User: The target is a carrier domain-containing protein from Acidobacteriota: MLDWTMGLDLVEIVMRTEEEFDIEISDPEAEAIKTPGELINFVKTRPEVVRQELKEEEIRNRIWSILEDELGIKREEWTDNSRFIEDMNAG
The starting binder is a nanobody: QVQLVESGGGLVQAGDSLRLSCAASGLTSSIVMMGWFRQAPGREREFVASIISLNGATYGTDSVKGRFAISRDNAKNTMYLQMNSLKPEDTAVYYCAAKGKESRTTLVDYWGQGTQVTVSS

Predicted starting complex, target first:
Amino acid sequence: MLDWTMGLDLVEIVMRTEEEFDIEISDPEAEAIKTPGELINFVKTRPEVVRQELKEEEIRNRIWSILEDELGIKREEWTDNSRFIEDMNAG
Amino acid sequence: QVQLVESGGGLVQAGDSLRLSCAASGLTSSIVMMGWFRQAPGREREFVASIISLNGATYGTDSVKGRFAISRDNAKNTMYLQMNSLKPEDTAVYYCAAKGKESRTTLVDYWGQGTQVTVSS
């Protein structure tokens, strides 16, 4: 289905991540993030997130919840190393 | 807020090329996607092409695939639609569209006023 909503999955993942953790992800930073593992590592190092004192497991759970919602996937079928575009059909 | 101004429309013959421009102003850092829609007389407005700010990815409908190319110049906050091999059925008002981060919906947040493209046979 080619319409205005094509390609929005990645945009919405980034935007929801920004809202969830109260952070900003610049376009160059977001472009460099290709996998769930890279997104988790990016988020966990942000000063805003460090101040929240969240354990990595909680960060991971919240990010995977966003991914499941936006991509319509089940977390157990994928890994932190799965690629958003090539493997998970994001975008 | 964001304002979008289209330019570059006009009257051309079938087979000609035309480049549309959409200049964005205002809170342009909030734009996450831009694109083009068109509306022919008596028809509903239809999606043509889009470009994602995040990664520069582009998308276009089958009817224009291979003939139209969307691009963006970030330094000028301007998006372009290069239209090649124009056909009479491409005749329409072309609208620039943008989505900002303020909206949680997938709907278009900002529209331009439109620019007329007329392709004669």
How does it sit?

Expert: All structures and binding outcomes here are predictions from modeled complexes, not measurements. Numbering runs sequentially along each chain, without an antibody scheme.

The binder's Met33, Phe37, Phe47, Ser50, Ala97 and Val108 gather around target Trp4. In CDR2, Ile52 rests on target Gly7, Leu54 on Leu10 and Ala30, and Tyr59 on Met6 and Gly7. In CDR3, Lys101 and Arg104 form salt bridges with target Glu18 and Glu19.

User: Rate L54F as positive, negative, or null for affinity.

Expert: Positive, the prediction says. The ring keeps leucine's contacts with target Leu10 and Ala30 and adds Val11, Asp27 and Glu31. Broader coverage of these helices probably outweighs the loss of binder Lys101's salt bridge. This variant becomes the reference, the design to beat.

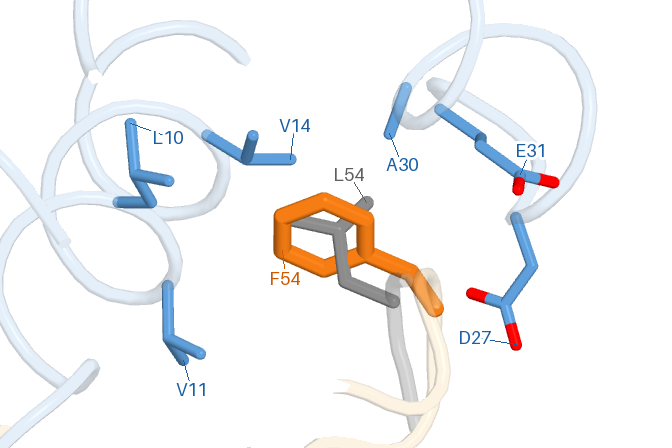
L54F near target Leu10, Val11 and Ala30, with the old side chain gray, the new one orange and target residues blue. In every panel, a dashed line is a polar contact in that particular model; the text follows the consensus of the predictions, so the two can differ.

User: Does F54I with N55Y improve complementarity with the target?

Expert: No, predicted binding worsens. Ile54 reaches target Val14 but gives up Leu10, Asp27 and Glu31. Tyr55 settles against Leu10, which asparagine only grazed. Losing the ring at 54 may be the cost, but the swaps cannot be separated.

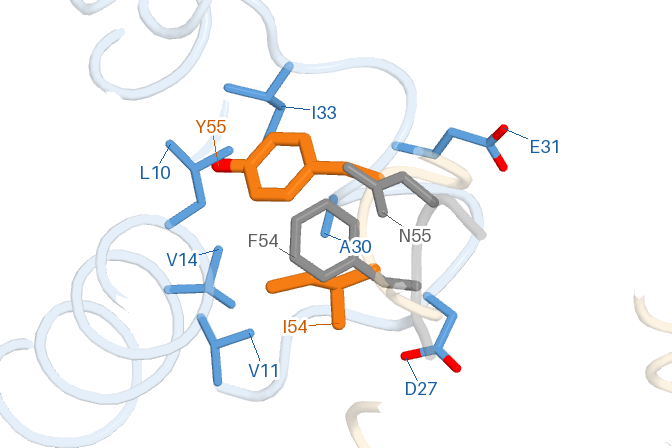
F54I and N55Y near target Leu10, Val11 and Val14.

User: Quick sanity check on S50V: gain, loss, or wash?

Expert: A predicted loss. Valine touches target Trp4 just as serine does. Elsewhere, binder Ile52 leaves target Val11, while Lys101 regains its salt bridge. The contacts offer no clear explanation.

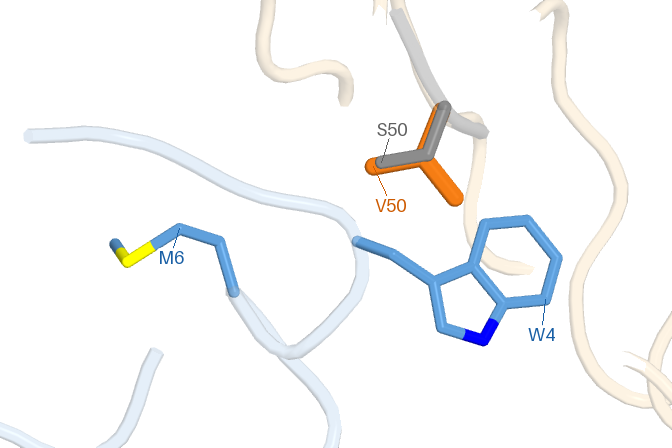
S50V beside target Trp4 and Met6.

User: Can N55F be regarded as beneficial for engaging the target?

Expert: No, it is modeled as detrimental. Unlike the loosely engaged asparagine, Phe55 lies against hydrophobic target residues Leu10, Val14, Ile33 and Phe84, and makes a backbone hydrogen bond with Ala30. However, binder Tyr59 loses its hydrogen bond to target Gly91, and Ile52 leaves Val11. Accommodating the ring may cost its neighbors too much here.

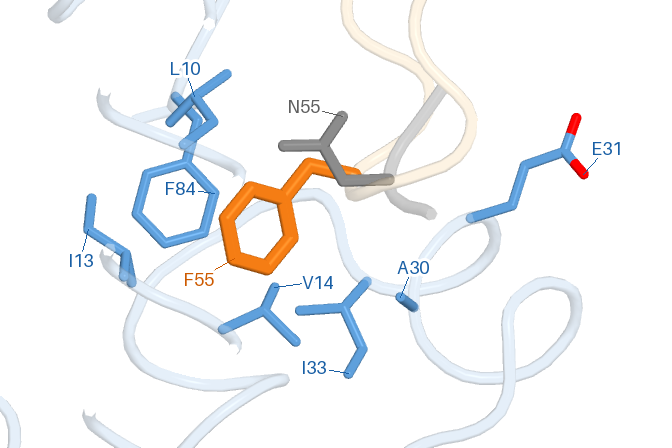
N55F among target Leu10, Val14, Ile33 and Phe84, with the old binder laid onto the new pose.

User: How would you rate F54N plus Y59I for affinity?

Expert: Strongly negative, by prediction. The pair removes two rings, one covering target Leu10, Val11 and Ala30, the other Met6 and Gly7. No reliable binding arrangement emerges, so new contacts are unknown, and either swap could be responsible.

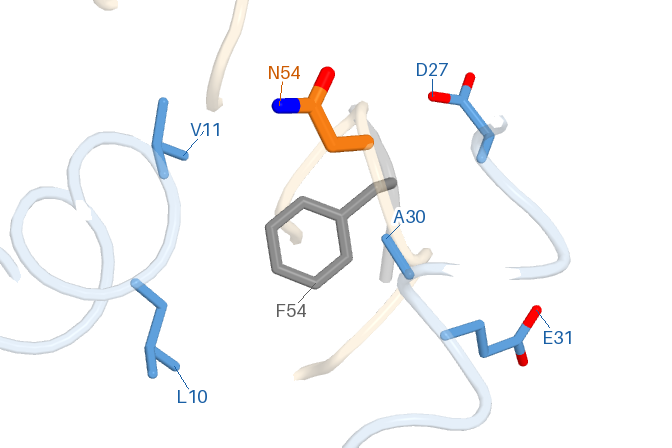
F54N near target Leu10, Val11 and Ala30.

User: Do S53W and F54I together improve the fit?

Expert: No, binding is expected to be much worse. Tryptophan replaces a small serine hydrogen-bonded to target Asp27, and isoleucine replaces the ring next door. Crowding and lost packing are plausible, but the model cannot place this binder with confidence.

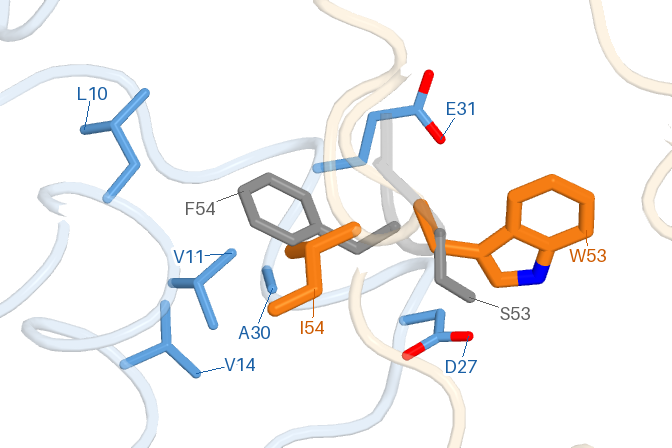
S53W and F54I near target Asp27, Ala30 and Glu31.

User: S50V combined with N55F: gain, loss, or wash?

Expert: A computed gain, although each loses alone. Val50 stays on target Trp4, Phe55 again occupies the patch around Ile33 and Phe84, and binder Met33 adds contacts with target Gly7 and Val11. Binder Ser53 still touches Asp27 but loses its hydrogen bond. Perhaps the pair seats the binder in a way neither swap achieves separately. Both enter the reference.

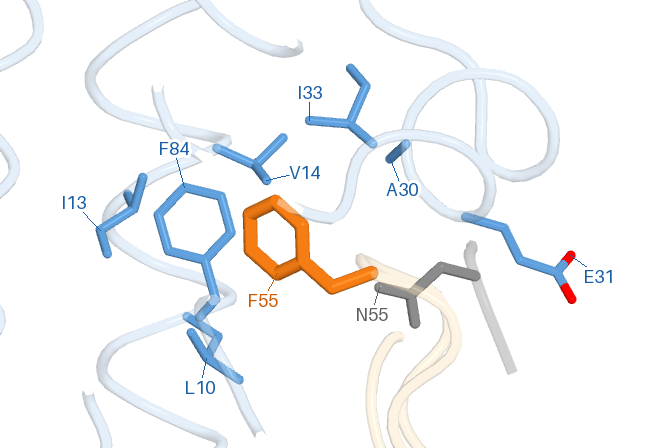
N55F near target Leu10, Val14, Ile33 and Phe84, with the old binder laid onto the new pose.

User: Is S53T beneficial for engagement?

Expert: No, it is predicted to be inconsequential. Threonine, also small and hydroxyl-bearing, leans on target Asp27 as serine does. Binder Tyr59 loses contact with target Met6, to little apparent effect. The reference keeps serine.

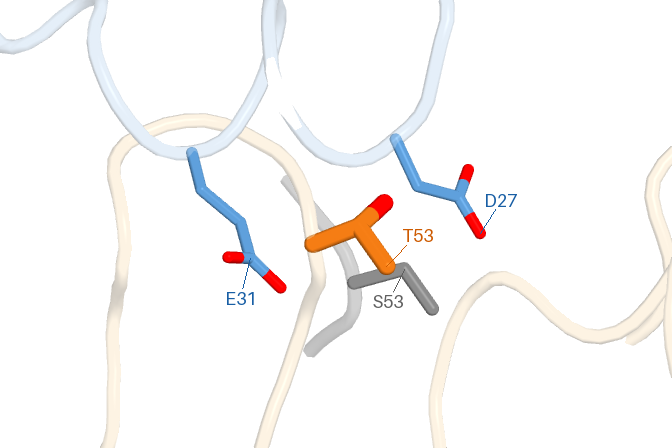
S53T beside target Asp27 and Glu31.

User: Rate G56E for affinity.

Expert: Very negative, in the model. Gly56 makes a backbone hydrogen bond with target Glu31. Glutamate instead brings a negative charge near Asp27 and Glu31, and binder Phe55 loses its backbone bond to Ala30. Repulsion may contribute, as may losing glycine's flexibility.

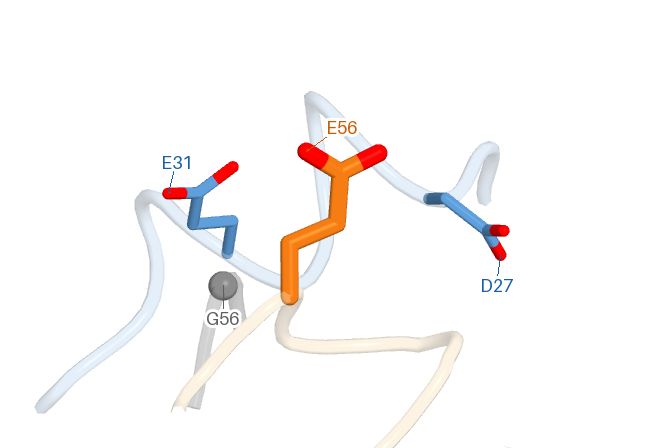
G56E near target Asp27 and Glu31, with the old binder laid onto the new pose.

User: Does S53D improve complementarity?

Expert: No, modeled binding worsens. Aspartate abandons serine's contact with target Asp27 and only brushes Glu31, while binder Tyr59 loses Asp3 and Met6. This acidic surface probably disfavors another carboxylate.

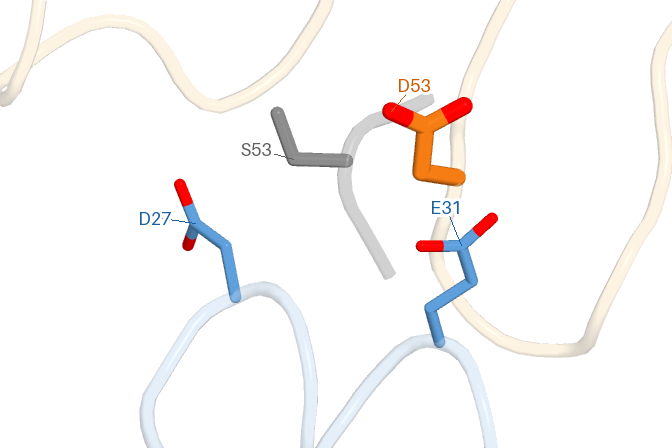
S53D beside target Asp27 and Glu31.

User: Quick check on I52D: gain, loss, or wash?

Expert: A large predicted loss, with no dependable placement of the binder. Ile52 covers target Gly7, near Leu10 and Val11. Burying a charge on that nonpolar helix face would likely be costly.

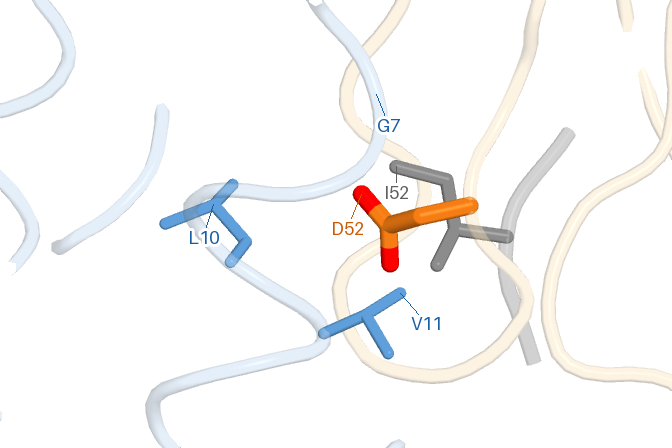
I52D near target Gly7, Leu10 and Val11.

User: Can F54Y be regarded as beneficial?

Expert: Yes, it is predicted to be beneficial. Tyrosine touches the same target residues as the reference's phenylalanine: Val11, Val14 and Ala30. Binder Ala97 gains contact with target Trp4, but nothing shows what the hydroxyl contributes. Tyr54 joins the reference.

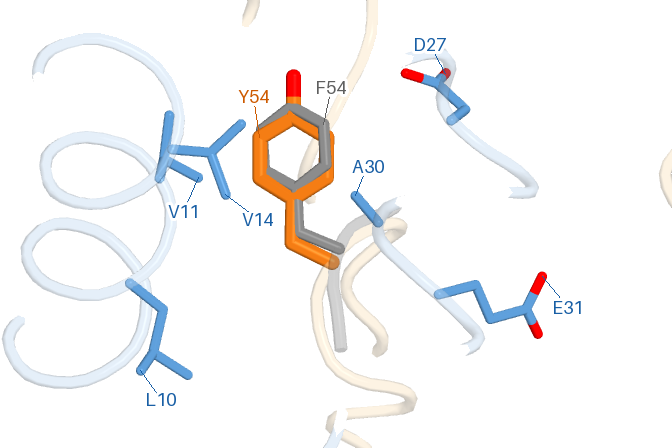
F54Y near target Val11, Val14 and Ala30.

User: Is G56S positive, negative, or null for affinity?

Expert: Strongly negative, the model suggests. Serine still hydrogen-bonds to target Glu31's backbone, but binder Phe55 loses Ile13, and Tyr59 loses Leu2 and its bond to Asp3. Since a neutral residue also fares badly, the loop probably depends on glycine's small size or backbone freedom.

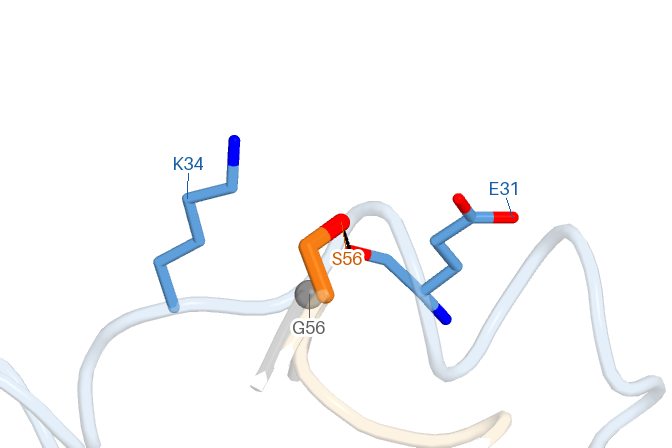
G56S near target Glu31 and Lys34.

User: Does M34V with F55I improve the fit?

Expert: No, predicted binding worsens sharply. Binder position 34, in CDR1, hardly reaches target Trp4 either way. Ile55 keeps only Leu10, surrendering Ile13, Val14, Ile33, Phe84 and the backbone bond to Ala30. That is the likelier cause, though M34V could disturb the nanobody's core.

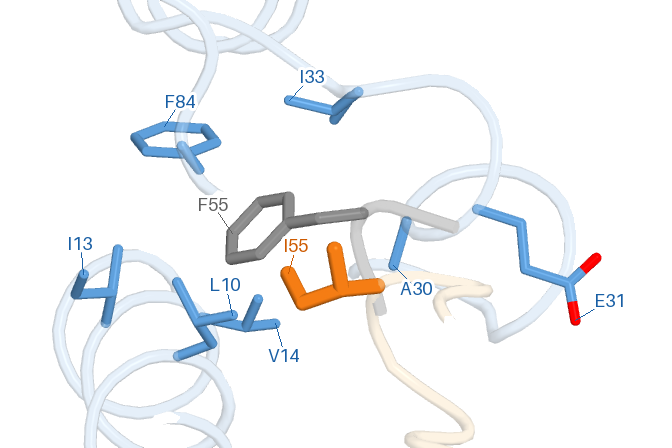
F55I near target Leu10, Val14, Ile33 and Phe84.

User: And I52M: gain, loss, or wash?

Expert: A gain, as modeled. Methionine keeps target Gly7 and extends to Leu10 and Val11. Its longer, flexible side chain seems to cover the nonpolar helix face better, even though binder Gly56 loses its backbone bond to Glu31. Met52 enters the reference.

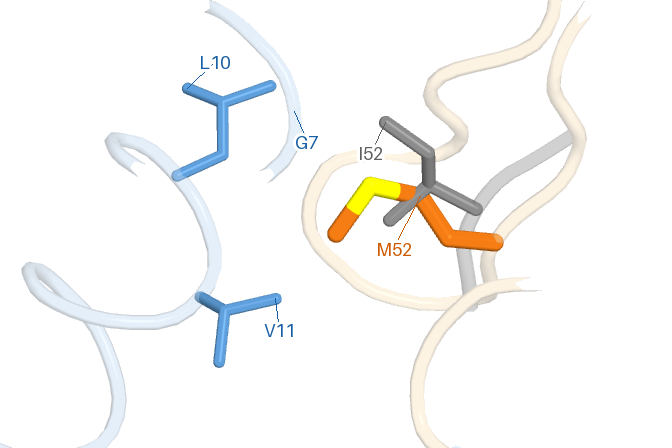
I52M near target Gly7, Leu10 and Val11.

User: Are F55N and V108S together beneficial for engagement?

Expert: No, they are expected to be highly detrimental. Asn55 vacates the hydrophobic patch and just skims target Ile85. In CDR3, Ser108 loses valine's hold on target Trp4, and the binder shifts. Two nonpolar anchors go at once, so their shares are unknown.

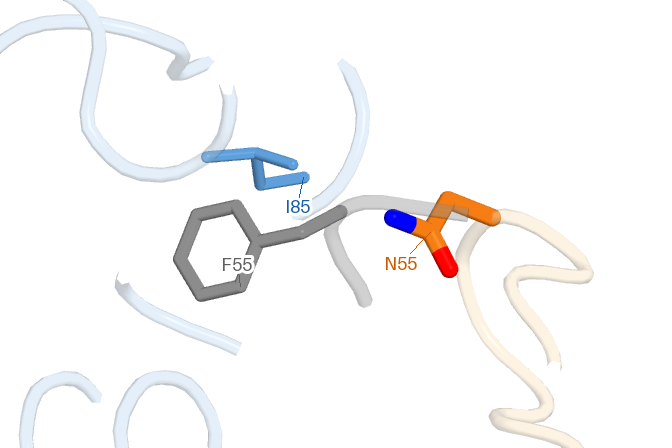
F55N near target Ile85, with the old binder laid onto the new pose.

User: Rate V50N with Y59F for affinity.

Expert: Markedly negative, by prediction. Asn50 stays against target Trp4 and adds hydrogen bonds to the backbone of Trp4 and Met6. Phe59, lacking the hydroxyl, loses tyrosine's hydrogen bonds to Asp3 and Gly7, and binder Met33 leaves Gly7 and Val11. The new bonds apparently fail to compensate, but neither swap is isolated.

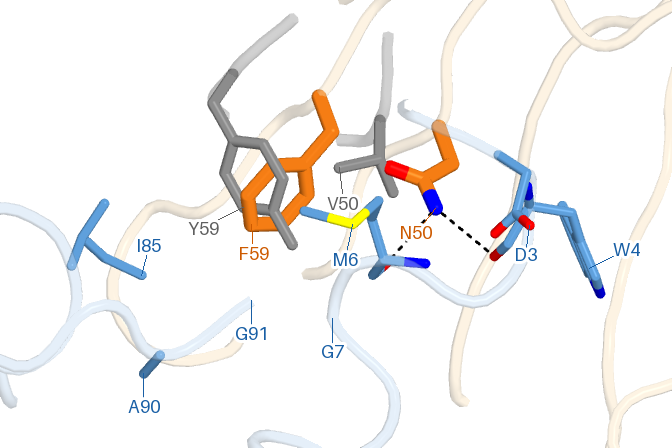
V50N and Y59F near target Asp3, Trp4, Met6 and Gly7.

User: Which design is best overall?

Expert: The one carrying S50V, I52M, L54Y and N55F, all in CDR2. It has a confidently modeled interface and is predicted to bind far better than the start.
Its sequence is: QVQLVESGGGLVQAGDSLRLSCAASGLTSSIVMMGWFRQAPGREREFVAVIMSYFGATYGTDSVKGRFAISRDNAKNTMYLQMNSLKPEDTAVYYCAAKGKESRTTLVDYWGQGTQVTVSS

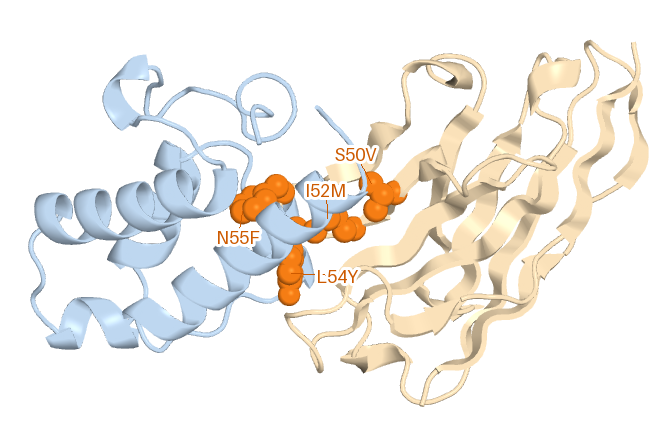
The final complex, with the target pale blue, the binder pale orange and side chains that differ from the start as orange spheres.

User: What does this target want from a binder?

Expert: The predictions favor broad hydrophobic coverage. Target Trp4 sits among binder Met33, Phe37, Phe47, Val50 and Val108. The neighboring helix face suits a long nonpolar residue at binder position 52 and an aromatic at 54, with tyrosine the best tried. Phe55 fills the patch around target Ile33 and Phe84, but pays off only alongside Val50.

They also favor glycine at binder position 56 and a small neutral residue at 53. Tyr59, bonded to the target backbone, looks worth keeping, though it is never swapped alone. Binder Arg104 pairs with target Glu12 and Glu19, but its importance is untested.

The models argue against acidic residues at 52, 53 or 56. Variants that remove the rings at 54, 55 or 59 also fare poorly, although each carries a second swap.